The target was the rhodanese domain-containing protein CG4456-like from Schistocerca.

Target sequence: MSTDVPDDKKLSYEELLDLIKKKEVTLIDVRSRVEVKSTGLLPKSVHIPVNEYVTAMKVPDKVFKKKYGFDKPRPEDQIVFVCSTGARSYKALRAALHLGYNNARMFDGNFSDLAKQITDT

Starting minibinder sequence: HFGRRALAYEEAIDALSRLAEDPNASDEAYREAVELIRRVAPYLDKDYLEVVFDQLRDILEKGGERELVRELDRFRRRVERAQ

Here is the predicted structure of the unmutated complex.
């Protein structure tokens, strides 16, 4: 398994905030439910714990919507994964690319700073 | 290439998540989680420690592990004084 993420699969704070502002991204928080209970969900994001991601993307769309509360992403959607350390985001990104979500990327900057910047806008 | 701090946090969160989801967790499983947190705490920054301590404490309380809650609280105070 490659341990490197291509540079075009990471994005900067500035680009991510712009996509959020334009509503051109599906921002997926892949942290555990334990973490989300502790801190709250990342603002403007939806939640799928990383260990559920592959299974979630394989269930029928109606089942997905009922369980996760948002429409299952289409293969062409801009998806950005975030977590506390980047490790689970990397795992989710590799899974998404394997499943044909070729516009998926990750954010590996500071999670707390990102949350604050999203809230301040 | 994730550093030692990230791997320590990931190990802690994984263990807490498994414990929180286990309706039949043994006293040994709760103790093992406390020992893991003692082992990894030196590698965690303040924000990561806060999440880990708060969540383990909640898990232990819900599991009825009153002595482990007291043990965790004592350890937490020692860690916080060292910061």
């Amino acid at each position: 398994m490659s341990t490197d993420v291509p540079d075009d699969k990471k994005l900067s704070y500035e680009e991510l905030l712009d996509l959020i502002k334009k509503k051109e991204v599906t921002l997926i928080d892949v942290r555990s439910r334990v973490e989300v209970k502790s801190t709250g969900l990342l603002p403007k994001s939806v939640h799928i714990p990383v260990n559920e991601y592959v299974t979630a993307m394989k269930v029928p769309d109606k089942v997905f919507k009922k369980k996760y509360g948002f429409d299952k992403p289409r293969p062409e959607d801009q998806i950005v994964f975030v977590c506390s350390t980047g490790a689970r985001s990397y795992k989710a990104l590799r899974a998404a690319l394997h499943l044909g979500y070729n516009n998926a990327r990750m954010f590996d900057g500071n999670f707390s700073d990102l949350a604050k910047q999203i809230t301040d806008t | 290439h994730f550093g030692r701090r990230a791997l320590a946090y990931e190990e802690a969160i994984d263990a807490l998540s498994r414990l929180a989801e286990d309706p039949n967790a043994s006293d040994e499983a709760y103790r093992e989680a406390v020992e893991l947190i003692r082992r990894v705490a030196p590698y965690l920054d303040k924000d990561y420690l806060e999440v880990v301590f708060d969540q383990l404490r909640d898990i232990l309380e819900k599991g009825g592990e009153r002595e482990l809650v007291r043990e965790l609280d004592r350890f937490r105070r020692r860690v916080e004084r060292a910061q």

All structures and effects on binding here were computed, and none was tested experimentally.

We began with S17D/R18E/V51I. The binder's S17 grazed the target's S32 and V34, V51 grazed the target's E35, S38 and T39, and R18 had no lasting contact. Were the binder to take on these replacements, the predicted result would be a large loss of binding. D17 settled against the target's S32 and I51 against T39, while the binder's E10 stopped resting on the target's T85. No single replacement could be blamed, and the starting design remained the incumbent.

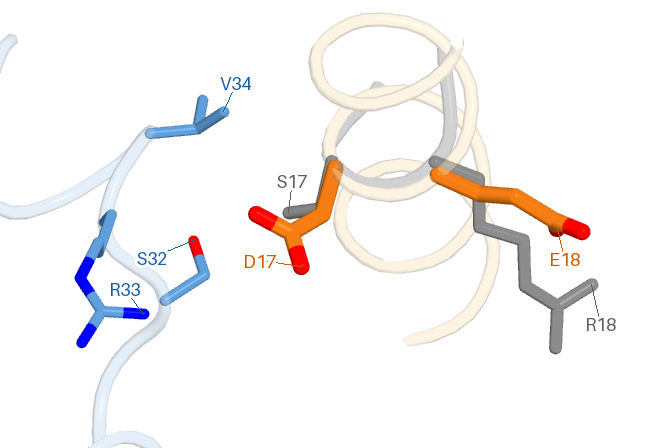
S17D and R18E near target S32, R33 and V34, with old side chains gray, new ones orange and target residues blue. Dashes in these pictures mark polar contacts in a single prediction; the text follows the consensus of the predictions, so the two can differ.

Next came Y30R/D47E, on the binder's second and third helices, where neither original residue touched the target consistently. Following these replacements, the binder was predicted to bind more strongly, and this candidate became the incumbent. E47 now hydrogen-bonded to the target's S112, while R30 stayed off the interface. Glutamate's extra carbon plausibly brought the carboxylate within reach, although R30 may also have contributed.

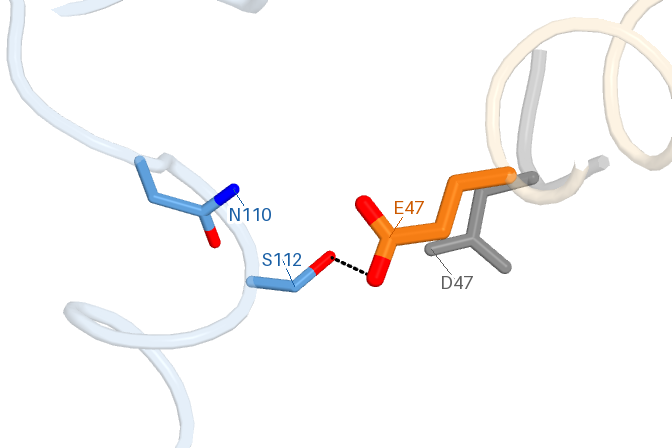
D47E with target N110 and S112.

L7E/R18E changed two first-helix residues without steady target contacts. The mutant's predicted binding was diminished, and we kept the incumbent. Neither glutamate found a partner, so the contacts offered no explanation, though added negative charge was one possibility.

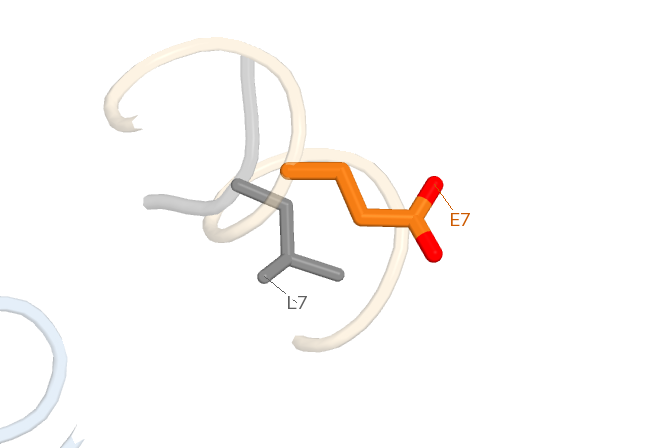
L7E, with the old binder laid onto the new pose and no target residue close enough to draw.

Now consider A6V/Y9R/Y48D. The binder's A6 rested on the target's T85. Y9 hydrogen-bonded to the target's E35 and lay against E35, S84 and T85, while Y48 bonded to the S84 backbone and also leaned on T85. These replacements, when placed in the incumbent, shifted predicted binding very unfavorably and were dropped. No reliable bound structure emerged. Removing both aromatic rings and crowding the alanine's site could each have spoiled the fit around the target's loop.

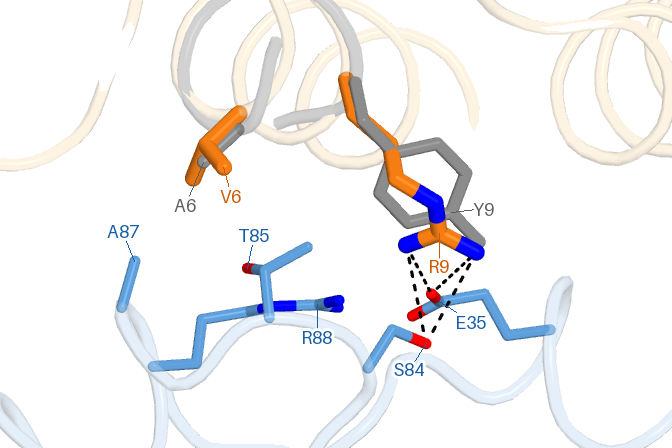
Y9R and A6V with target E35, S84, T85, A87 and R88.

E50R/L56G altered two third-helix residues that had no persistent contact with the target. The computed result was much weaker binding, so the incumbent stood. The model could not place this candidate with confidence. I suspected the glycine, which favors helices poorly and might have loosened one that carried several contacts.

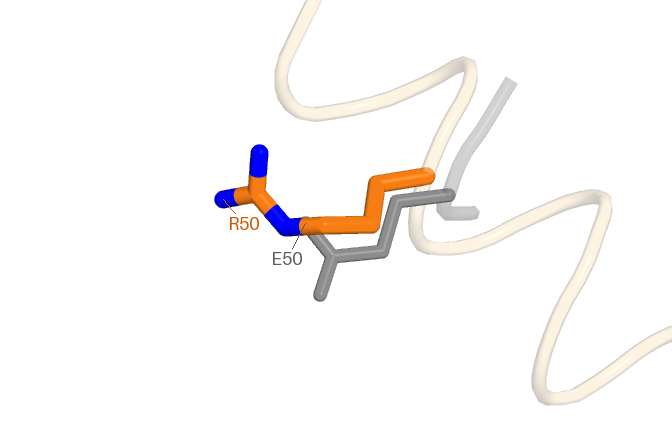
E50R laid onto the earlier design's pose, with no target residue close enough to draw.

Then came E10Y/Y48E/K62Y. The binder's E10 formed a salt bridge with the target's R88, hydrogen-bonded to T85 and nestled against both and A87. Y48 held the target's S84 and T85, and K62 sat near a like charge, the target's K37. This variant was expected to bind far less avidly than the incumbent and was set aside. Its position on the target was uncertain. Any relief of repulsion was probably outweighed by losing the acid at 10, the ring at 48, or both.

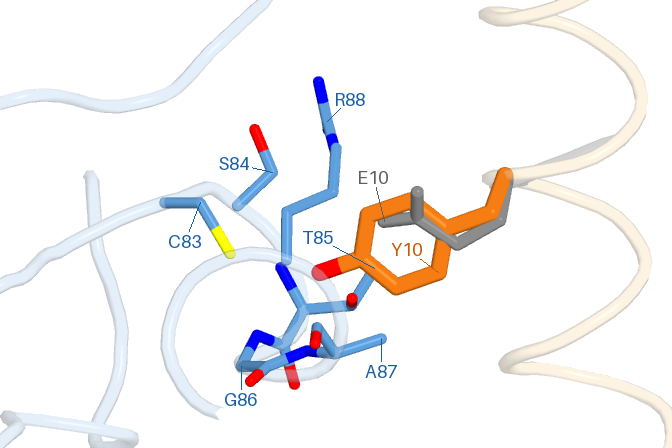
E10Y laid onto the earlier design's pose, with target residues C83 through R88.

In S17K/Y48N/D54V, the binder's S17 had brushed the target's S32 and V34, Y48 had engaged S84 and T85, and D54 had no regular partner. Were the binder to adopt this set, the modeled result would be a steep loss of binding, so it was not kept. No dependable pose was found. Asparagine could hydrogen-bond, but perhaps lacked the reach and flat surface of a ring; the other replacements clouded that reading.

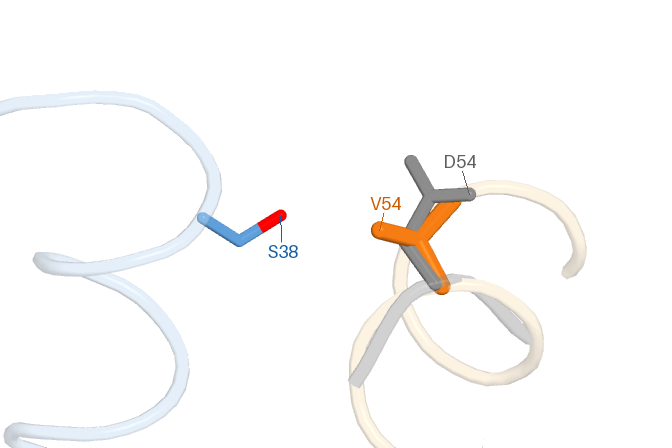
D54V laid onto the earlier design's pose, with target S38.

Y9H/E47H/K62Q involved the binder's hydrogen bonds from Y9 to the target's E35 and from E47 to S112, plus the lysine near the target's K37. Following these replacements, predicted binding was much weaker, and the incumbent stayed. The binding arrangement was unresolved. Histidine, being shorter than tyrosine, might have failed to span the target's E35, S84 and T85, and position 47 had also lost its carboxylate.

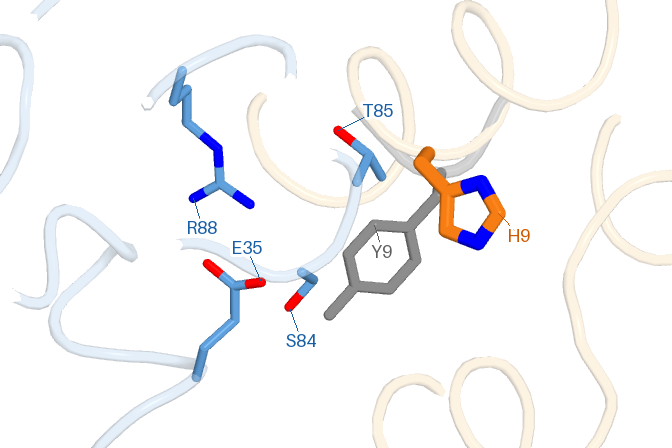
Y9H laid onto the earlier design's pose, with target E35, S84, T85 and R88.

With E10T/Y48T/K62Q, we returned to the binder residues facing the target's R88, S84 and K37, respectively. The mutant's computed binding was sharply diminished, and it was discarded. Again there was no trustworthy complex to inspect. Threonine, short and neutral, seemed a poor substitute for either a salt-bridging glutamate or an aromatic ring.

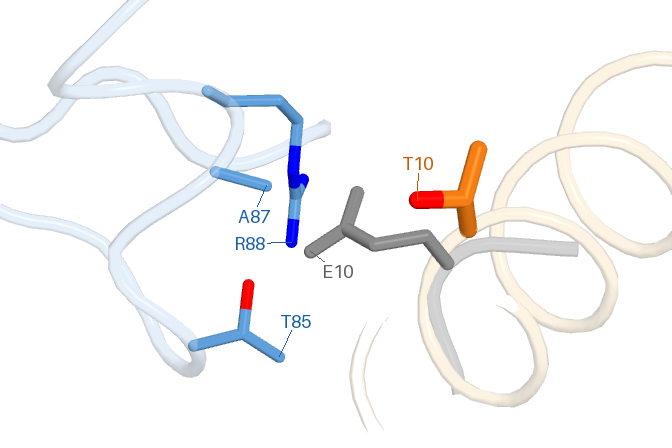
E10T laid onto the earlier design's pose, with target T85, A87 and R88.

S17D/R18E revisited the serine that skimmed the target's S32 and V34, and its neighbor without steady contacts. This pair, when placed in the incumbent, shifted predicted binding unfavorably and was not retained. D17 lay against the target's S32, and E18 remained unengaged. The pair thus carried a cost even without V51I, perhaps from clustering acids on one helix.

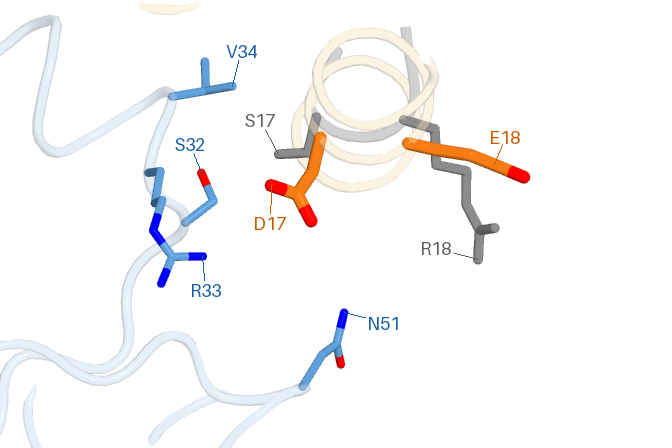
S17D and R18E with target S32, R33, V34 and N51.

In E10V/E47M/D54I, three binder acids became hydrophobic. E10 had paired with the target's R88 and T85, E47 with S112, and D54 with nothing consistently. The calculation gave far weaker binding, leaving the incumbent in place. The candidate could not be positioned reliably. Valine and methionine presumably could not stand in for carboxylates at these polar sites.

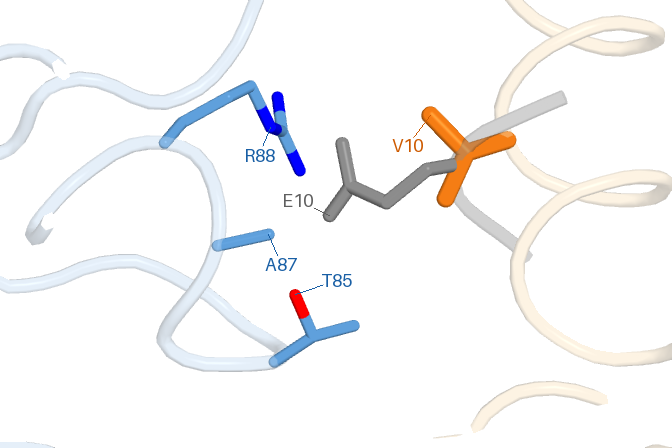
E10V laid onto the earlier design's pose, with target T85, A87 and R88.

Y48H/V51I/I59M ran along the binder's third helix. Y48 had bonded to the target's S84 backbone and leaned on T85, V51 had only skimmed E35, S38 and T39, and I59 had no stable contact. This variant was predicted to bind more avidly than the incumbent, and it took over. H48 hydrogen-bonded to the target's S84, I51 fitted against S38 and T39, and M59 reached V34. Histidine kept a hydrogen-bonding ring, unlike the earlier replacements there, while the larger isoleucine and longer methionine probably filled gaps. The credit belonged to the set, especially as V51I had fared badly in other company.

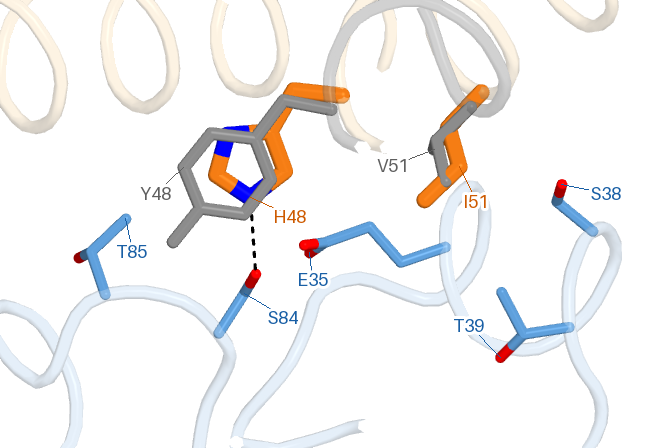
V51I and Y48H with target E35, S38, T39, S84 and T85.

D45M/E50R replaced two binder acids without lasting target contacts, one in a loop and one on the third helix. Were the binder to take these on, the expected result would be a major loss of binding, so we passed over them. No convincing pose appeared, and lost contacts could not explain why. D45 might have stabilized the start of that helix, as aspartates often do.

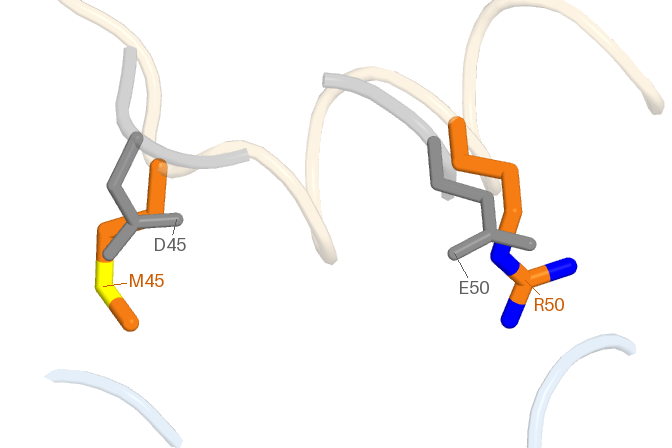
E50R and D45M laid onto the earlier design's pose, with no target residue close enough to draw.

S17D/R18E/L56G combined the serine lightly touching the target's S32 and V34 with two positions off the interface. Following these replacements, the binder was modeled to bind much more weakly, and the incumbent held. D17 rested on the target's S32, while E18 and G56 made no steady contact. The drop was larger than for S17D/R18E in the previous incumbent, consistent with L56 supporting the binder's fold.

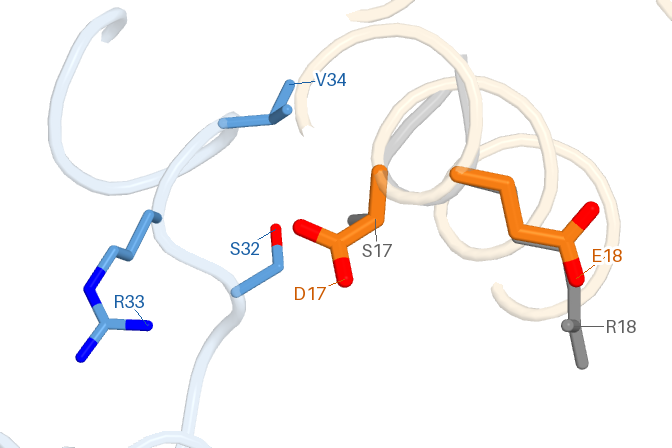
S17D and R18E with target S32, R33 and V34.

R18E/E50R reversed two opposite binder charges, neither in regular contact with the target. The mutant's predicted binding was roughly preserved, which did not displace the incumbent. Neither new residue engaged the target, and net charge was unchanged. That tolerance suggested that L56G and D45M, more than E50R, had driven the earlier losses.

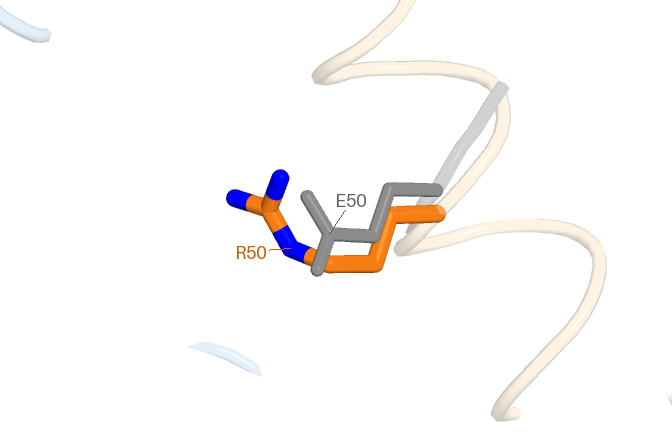
E50R, with no target residue close enough to draw.

S17D/E50R paired the position beside the target's S32 and V34 with the noncontacting E50. These replacements, when placed in the incumbent, left predicted binding about where it was and were not adopted. D17 hydrogen-bonded to the target's S32, and R50 found no partner. A new hydrogen bond brought no evident gain, perhaps because it merely replaced bonds to water.

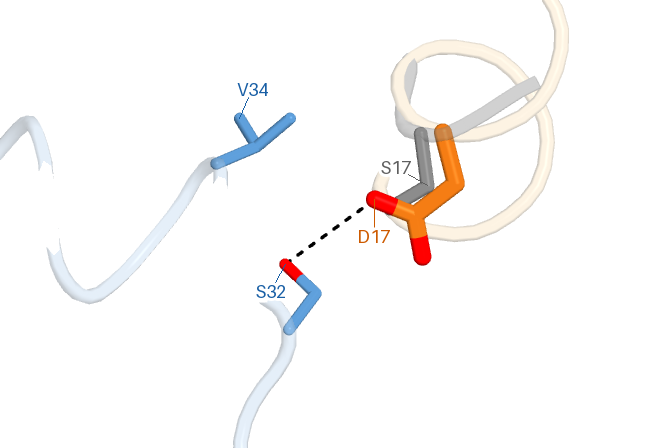
S17D with target S32 and V34.

The best design overall therefore carried Y30R/D47E/Y48H/V51I/I59M. It had a confidently modeled interface and was predicted to bind far better than the start.

Final sequence: HFGRRALAYEEAIDALSRLAEDPNASDEARREAVELIRRVAPYLDKEHLEIVFDQLRDMLEKGGERELVRELDRFRRRVERAQ

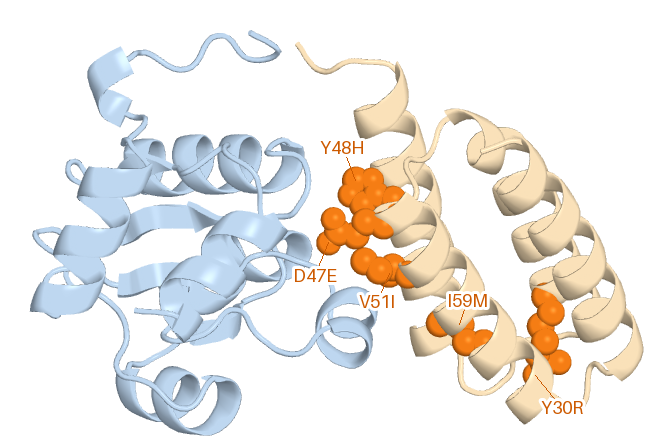
The final complex, with the target pale blue, the binder pale orange and side chains that differ from the start as orange spheres.

So what did this target want? The predictions favored a binder that covered the target's S84 to Y90 stretch, with aromatic F2 against G86, A87 and Y90, small A6 against T85, and acidic E10 paired with R88 and T85. They favored tyrosine at binder position 9 to bridge the target's E35 and that loop, with hydrophobic I13 also resting on E35.

On the binder's third helix, they favored glutamate at 47 for the target's S112 and a hydrogen-bonding ring at 48 for S84. Hydrophobic I51 and M59, with polar Q55, covered the target's V34, S38 and T39. The binder's D58 formed a salt bridge with the target's K37. K62 remained near that same positive charge, but its replacement was never tested alone.

The predictions disfavored candidates that replaced Y9, removed the acid at 10 or 47, or lost the ring at 48. They also argued against glycine at 56, methionine at 45 and piling negative charge onto the first helix. Because replacements always came in groups, each of these preferences remained an inference.